Biochemist: The target is an NAD(+) diphosphatase from Acholeplasmataceae, possibly just one domain of it, and the binder is a nanobody.

Target sequence: MKLLYCPTCGNKLSLKEIGDEGMIPYCQKCLKPWFDITYPTVIVLVVNENKEVLLLKQNEVTKDFYVLVAGYHQPGETLESTAIREVLEETGQVVNKFVYQKSFYYEKKDNIISGFIAYVKKQPFNQSLEVDELKWATIQEAKQLIKEGSIAYQMLELYI

Starting nanobody: QVQLVESGGGLVQAGASLRLSCAASGSSSINGILLNGWYRQAPGKQRELVAAIVSTSGVANYADSVKGRFTISRDRAKNMVYLQMNSLKPEDTAVYYCNFLYYINGQNRQSWGQGTQVTVSS

Modelled complex:
């Protein structure tokens, strides 16, 4: 996302050549370049001791398919902490081990998505208000319930 | 290896309160604590989750059996986690274990304490 106005003073930004970075939005008042921003997010395949994966539904936008735990990074945490927090907050599950898998660029929302596998010992669900349904699924069930071609589906395929 | 030491257990009557503490000792190369948990194990039963807290955000979850009575908290500067146990019942009698998930040398690791006994008499 390119900024049009200085976040500090509100002045309109103008392009200035900044070394090898090329033409970058620049605040003449603050004497500061403002580089592009991409929002960091996570996606988490949660796996229990029975090799079941955790699926969820959120609001009516995803009514035909299940998705994985996902969320935005928040200031003051690492992406690893984001993954652990989202799992606990959305599902009540406690991560005991995690592995970074890969990142994805999601062009539709201009997001960078860091994909993790998180291992838990199965606990009763304690879902957040924004989660309509939580479900443990076998791998075979998950292949039917997640939209083929989605980032969530790709995360499942990397686990298999 | 990071060692965890629980303290604050004891024998109390039903309705009383206790505060458990857990301190990390050992390696100074811990890069950060990610998640803290309290678990308990009564004789003849499996170890069960009591409460967990995310270190940075303070987001916490509790077992249904302790909601409203127990509060997990942490002190990030001291690498401490606490469990405030109010309105104790005889069924809370167990050995209580703390658990840390943390980074050390670029790897995530889990450590358990040795346990502290909590006994609640009727």
């Amino acid at each position: 996302m390119k900024l049009l106005y200085c976040p500090t003073c509100g002045n309109k930004l103008s392009l200035k050549e900044i070394g090898d970075e090329g033409m970058i939005p620049y605040c003449q008042k603050c004497l500061k370049p403002w580089f592009d921003i991409t929002y960091p997010t996570v996606i988490v395949l949660v796996v229990n001791e029975n090799k079941e994966v955790l699926l969820l539904k959120q609001n009516e936008v995803t009514k035909d398919f299940y998705v994985l735990v996902a969320g935005y990074h928040q200031p003051g945490e690492t992406l690893e902490s984001t993954a652990i927090r989202e799992v606990l907050e959305e599902t009540g599950q406690v991560v005991n081990k995690f592995v970074y898998q890969k990142s994805f660029y999601y062009e539709k929302k201009d997001n960078i998505i860091s994909g993790f596998i998180a291992y838990v010992k199965k606990q009763p669900f304690n879902q957040s208000l924004e989660v309509d349904e939580l479900k443990w699924a076998t791998i075979q069930e998950a292949k039917q319930l997640i939209k083929e071609g989605s980032i969530a589906y790709q995360m499942l395929e990397l686990y298999i | 290896q990071v060692q965890l030491v629980e303290s604050g257990g004891g024998l109390v009557q039903a309705g009383a309160s206790l505060r458990l503490s857990c301190a990390a000792s050992g390696s100074s190369s811990i890069n950060g604590i990610l998640l803290n948990g309290w678990y308990r194990q009564a004789p003849g039963k499996q170890r069960e989750l009591v409460a967990a807290i995310v270190s940075t955000s303070g987001v916490a979850n509790y077992a249904d059996s302790v909601k409203g009575r127990f509060t997990i908290s942490r002190d990030r500067a001291k690498n401490m986690v606490y469990l405030q146990m109010n309105s104790l019942k005889p069924e809370d009698t167990a050995v209580y274990y703390c658990n840390f998930l943390y980074y050390i040398n670029g790897q995530n690791r889990q450590s358990w304490g040795q346990g502290t006994q909590v006994t609640v008499s009727s």

Where is the site?

Structural biologist: It spans a helical stretch of the target from E80 to E89, the loop and strand from G92 to F98, and nearby loop residues such as Q123 and N126. Numbering is sequential along each chain, with no antibody scheme. Every structure and change in binding here is computed, not measured.

Biochemist: Each round makes one swap in the parent, the best design so far. With V54H in CDR2, is binding tightened or loosened?

Structural biologist: Tightened, by the prediction. Valine rests against the target's R85 and L88. Histidine packs against I84 and R85 and hydrogen-bonds to both the side chain and backbone of S81, so it probably suits this partly polar helix face better. Meanwhile, the binder's N61 moves its hydrogen bond from the backbone of target L88 to that of G92. V54H is kept.

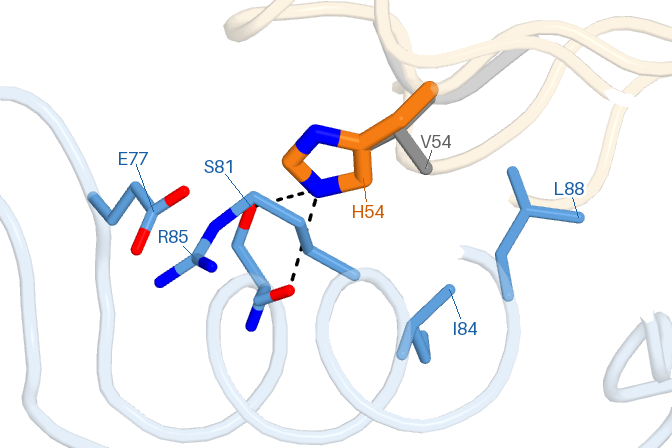
V54H beside target S81, I84 and R85, with the old side chain gray, the new one orange and target residues blue. Only one of the repeated predictions is pictured each time, with dashes for its possible hydrogen bonds; the text counts only contacts that most of the models share.

Biochemist: True or false: with Q110V in CDR3, the nanobody no longer binds as well as the parent.

Structural biologist: True, it is predicted to bind far less well. Glutamine lies against the target's N96, whereas the valine variant cannot be placed reliably. A branched, nonpolar side chain may be a poor partner for that polar spot. Q110 stays.

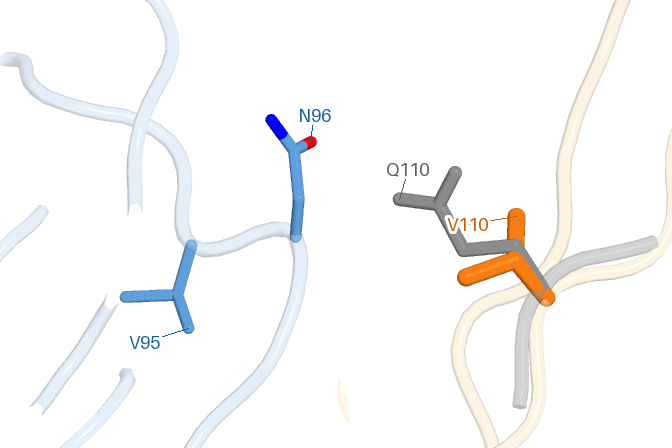
Q110V laid onto the parent's pose, near target V95 and N96.

Biochemist: Does binding get worse or better with Q110N?

Structural biologist: Better, the prediction says. Asparagine keeps the amide but is one carbon shorter, and it replaces packing against the target's N96 with a hydrogen bond to that residue's backbone. The shorter reach seems to position the amide well against the strand. N110 joins the parent.

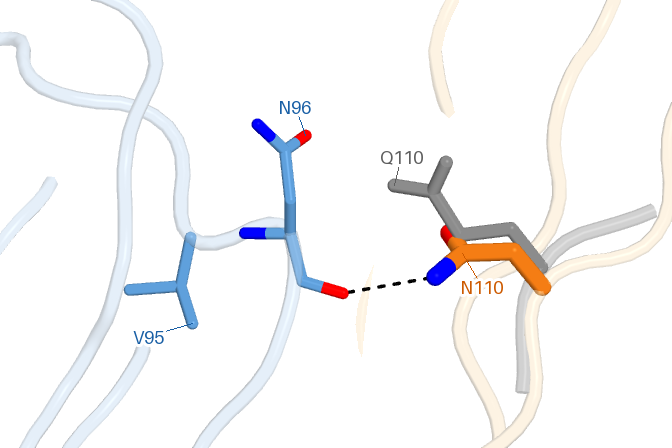
Q110N with target V95 and N96.

Biochemist: Does A60T in CDR2 show enhanced affinity over the parent?

Structural biologist: No, the computed affinity is comparable. Alanine and threonine both only graze the target's L88. A hydrogen bond appears between binder T56 and target S81, without evident benefit, and the swap is not kept.

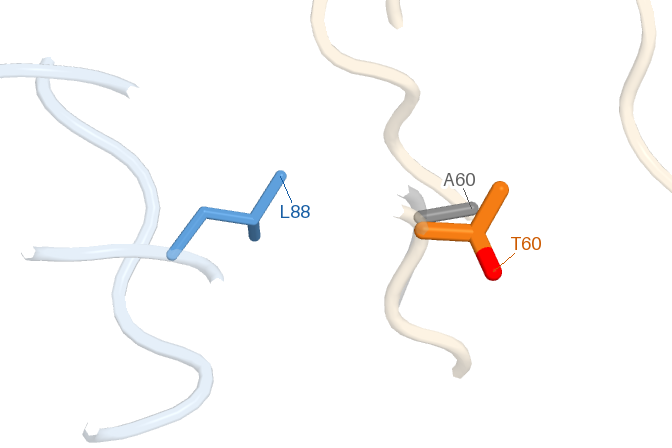
A60T near target L88.

Biochemist: Give a verdict on L34D in CDR1: tighter, looser or the same?

Structural biologist: Much looser, as modelled. Leucine sits against the target's S81, I84 and F98, and with aspartate no dependable binding arrangement emerges. Burying a negative charge against isoleucine and phenylalanine would probably be costly. The parent keeps L34.

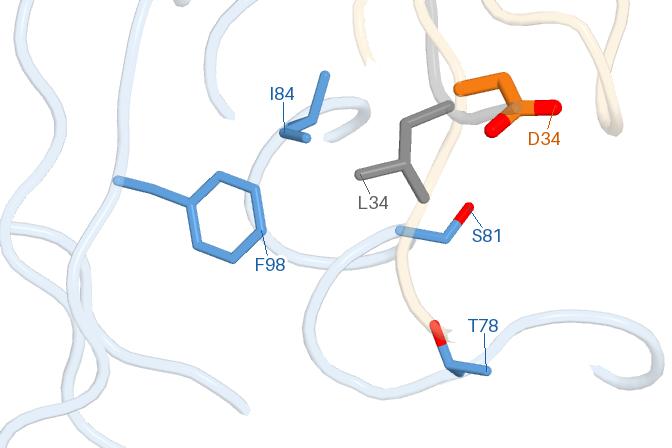
L34D superimposed on the parent's pose, with target S81, I84 and F98.

Biochemist: Does I53S in CDR2 tighten binding or loosen it?

Structural biologist: Seemingly neither, going by the prediction. Either side chain hardly reaches the target's L88. Binder L35 shifts from target V94 to V95, and binder S57 leaves target R85, with little apparent net effect. I53 stays.

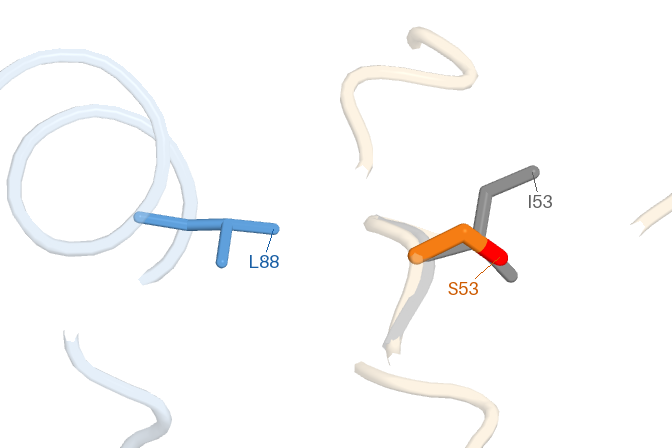
I53S near target L88.

Biochemist: True or false: T56N, also in CDR2, leaves binding weaker than the parent's.

Structural biologist: False; it is expected to bind about as well. Threonine leans on the target's E77. Asparagine keeps that contact and adds hydrogen bonds to S81 and the backbone of G76. These may only repay the cost of giving up bonds to water. The swap is not carried forward.

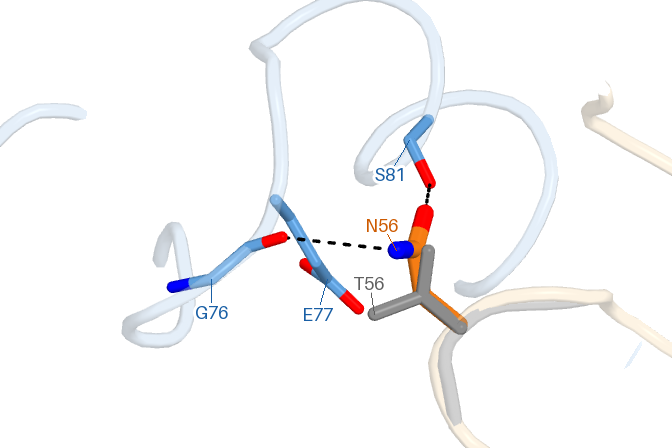
T56N with target G76, E77 and S81.

Biochemist: Is binding worse or better with L35W in CDR1?

Structural biologist: Far worse, according to the prediction. Leucine nestles against the target's I84 and V94, while the tryptophan variant finds no convincing fit. Both side chains are hydrophobic, so the likely trouble is the bulk of the indole ring. L35 remains.

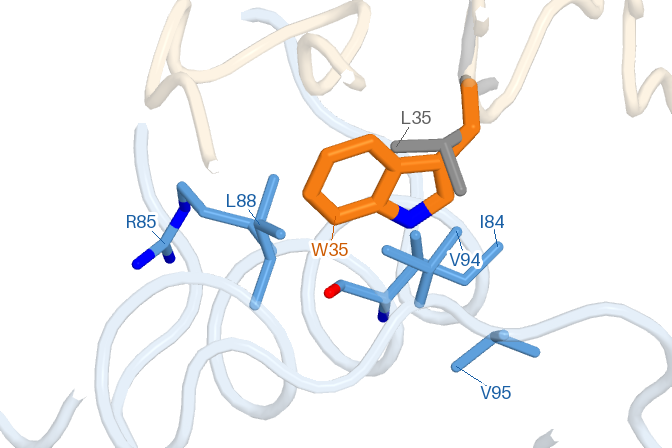
L35W laid onto the parent's pose, among target I84, L88, V94 and V95.

Biochemist: Does N108L in CDR3 enhance affinity?

Structural biologist: No, predicted affinity is diminished. Asparagine lies along the target's K97 and F98 and hydrogen-bonds to the F98 backbone. Leucine retains only the packing against F98, and binder L101 loses its contact with target V95. The strand's backbone seems to favor a polar partner here, so N108 stays.

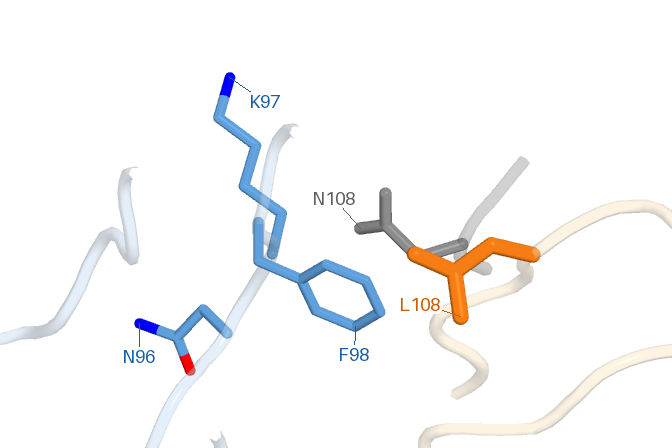
N108L beside target N96, K97 and F98.

Biochemist: Your verdict on L101F in CDR3: tighter, looser or the same?

Structural biologist: Tighter, as computed. In the parent, leucine reaches only the target's V95, but phenylalanine extends across V95, N96, K97 and F98. Its broad, flat ring probably covers the strand more fully. Binder L34 also gains target E80, and binder L35 moves from target V94 to V95. F101 enters the parent.

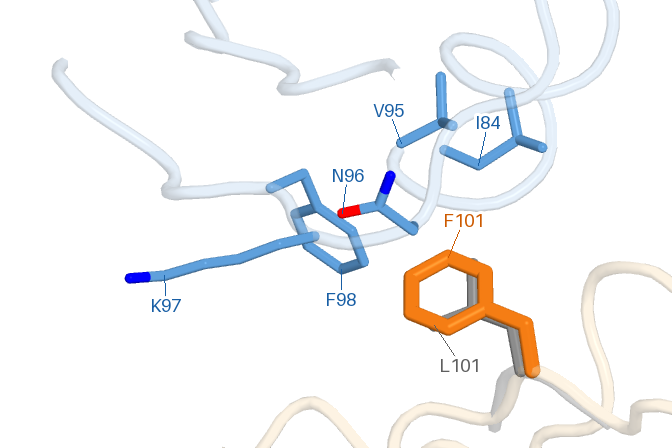
L101F with target V95, N96, K97 and F98.

Biochemist: With N61Y in CDR2, is binding tightened or loosened?

Structural biologist: Loosened, by the look of the prediction. Asparagine touches the target's G92 and N126, hydrogen-bonding to N126 and the G92 backbone. Tyrosine instead lies against V94 and Q123 and bonds to Q123. Binder L49 loses target Q123, and binder L35 loses target V95, so the larger ring may disturb its neighbors while abandoning useful bonds. N61 is retained.

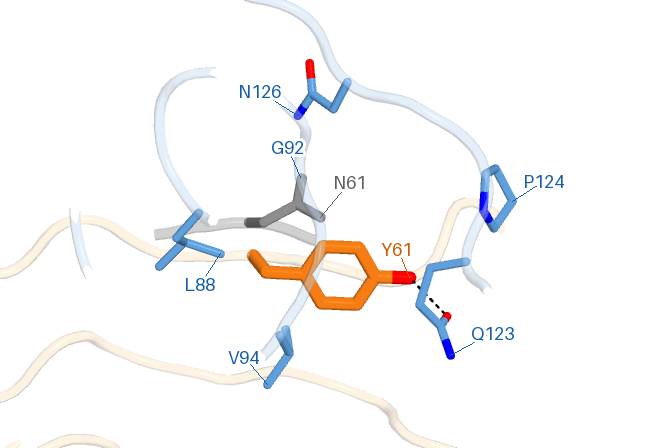
N61Y among target G92, V94, Q123 and N126.

Biochemist: True or false: with H54F, the nanobody no longer binds as well as the parent.

Structural biologist: True, and the predicted loss is large. Phenylalanine still meets the target's S81, I84 and R85, but cannot make histidine's hydrogen bonds to S81. Binder L34 also loses target E80 and I84, and binder S57 loses target R85. New contacts from binder R47 and D64, to target K121 and P124 respectively, do not compensate. A ring alone appears insufficient, and H54 stays.

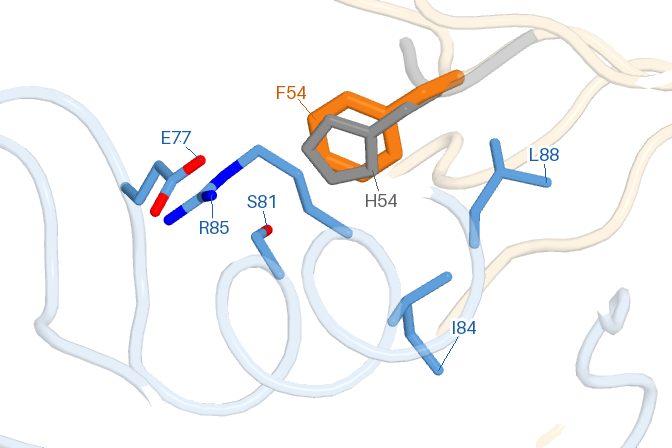
H54F beside target S81, I84 and R85.

Biochemist: Does binding get worse or better with N110H?

Structural biologist: Most likely neither, as modelled. Histidine preserves the hydrogen bond to the backbone of target N96 and adds packing there, while some packing elsewhere comes and goes. That shared bond may be what matters at this position. The parent keeps N110.

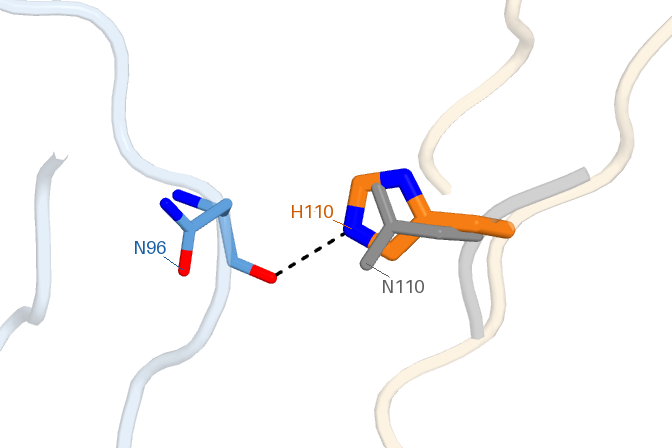
N110H with target N96.

Biochemist: Does F101R show enhanced affinity over the parent?

Structural biologist: No, computed affinity is greatly diminished. Arginine touches and hydrogen-bonds to the target's N96 but gives up V95, K97 and F98. Binder N110 loses its bond to the target backbone, and binder L34 and L35 each lose some packing. A flexible, charged chain seems a poor substitute for the ring, so F101 remains.

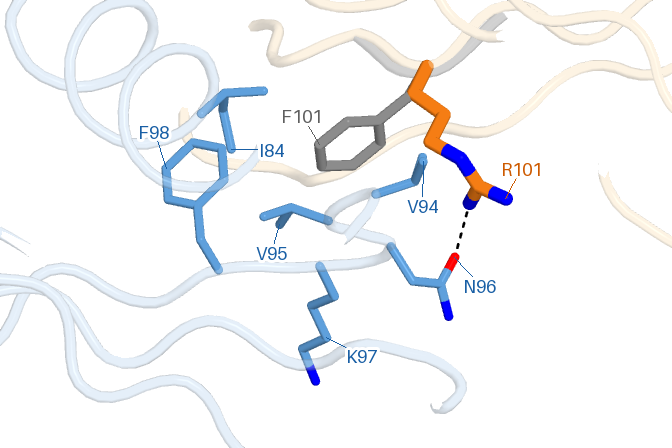
F101R with target V95, N96, K97 and F98.

Biochemist: A verdict on H54N: tighter, looser or the same?

Structural biologist: Much looser, in the prediction. Asparagine keeps contact with the target's R85 but loses I84 and the hydrogen bonds to S81, and binder V59 comes away from target R85. Polarity alone is apparently not enough without histidine's reach and shape. H54 stays.

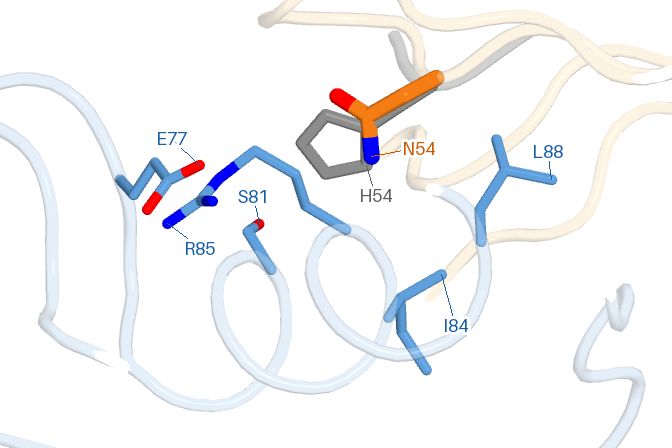
H54N beside target S81, I84 and R85.

Biochemist: With F101I, is binding tightened or loosened?

Structural biologist: Greatly loosened, as computed. Of the target residues that phenylalanine covers, isoleucine reaches only N96. Binder L34 loses target E80, and binder L35 loses target V95. This suggests that the position needs the ring's breadth as well as its hydrophobicity. The swap is dropped.

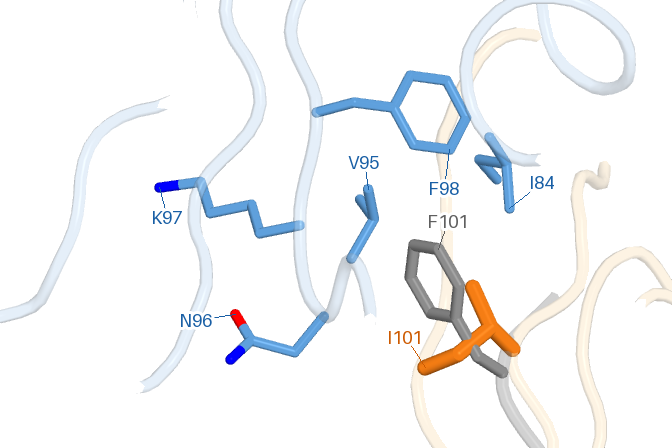
F101I with target V95, N96, K97 and F98.

Biochemist: True or false: L34H leaves the nanobody binding less well than the parent.

Structural biologist: True, predicted binding is weaker. Histidine keeps leucine's contacts with the target's E80, S81 and I84 but loses F98, and extra packing by binder L35 and H54 does not offset that. Together with the aspartate round, this points to a preference for a nonpolar side chain. L34 stays.

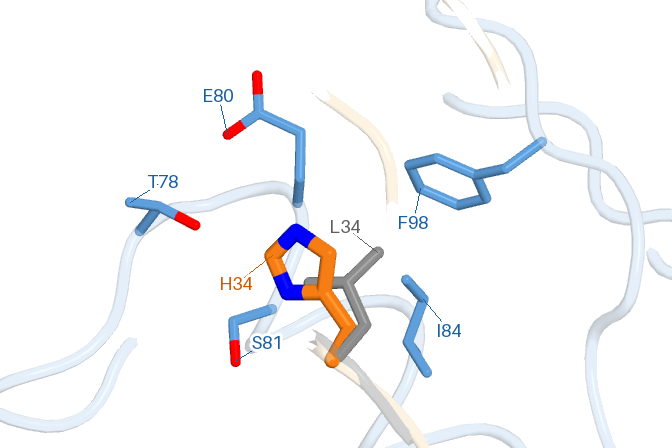
L34H among target E80, S81, I84 and F98.

Biochemist: Which design comes out best overall?

Structural biologist: The one carrying V54H, Q110N and L101F. It is predicted to bind far better than the starting nanobody, and its interface is modelled with confidence.

Final nanobody: QVQLVESGGGLVQAGASLRLSCAASGSSSINGILLNGWYRQAPGKQRELVAAIHSTSGVANYADSVKGRFTISRDRAKNMVYLQMNSLKPEDTAVYYCNFFYYINGQNRNSWGQGTQVTVSS

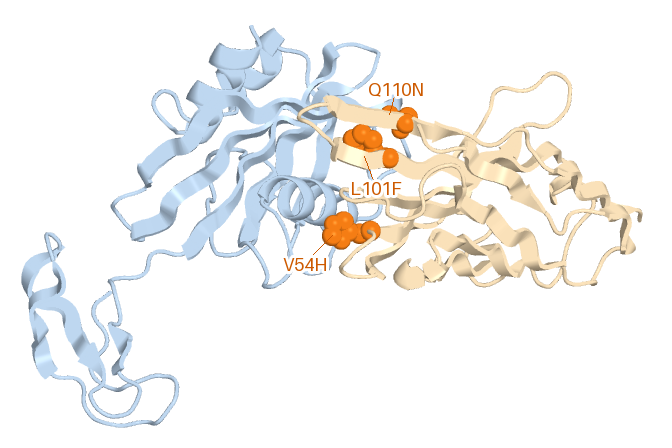
The whole final complex, with the target pale blue, the binder pale orange and the side chains changed by V54H, L101F and Q110N as orange spheres.

Biochemist: What does this target want from a binder?

Structural biologist: The predictions favor a closely fitted hydrophobic center bordered by well-placed hydrogen bonds. In the center, they favor leucines at binder positions 34 and 35, against the target's I84, V95 and F98, and phenylalanine at binder position 101, spanning target V95 to F98. Around it, they favor binder H54 bonding to target S81, binder N61 to target G92 and N126, and binder N108 to the backbone of target F98. At binder position 110, either asparagine or histidine can engage the backbone of target N96.

On the binder, they disfavor charge or polarity at 34, much greater bulk at 35 or 61, arginine or isoleucine at 101, and nonpolar replacements at 108 or 110. At 54, neither a plain ring nor a short amide stands in for histidine. The swaps at 53, 56 and 60 make little predicted difference, even where they add hydrogen bonds.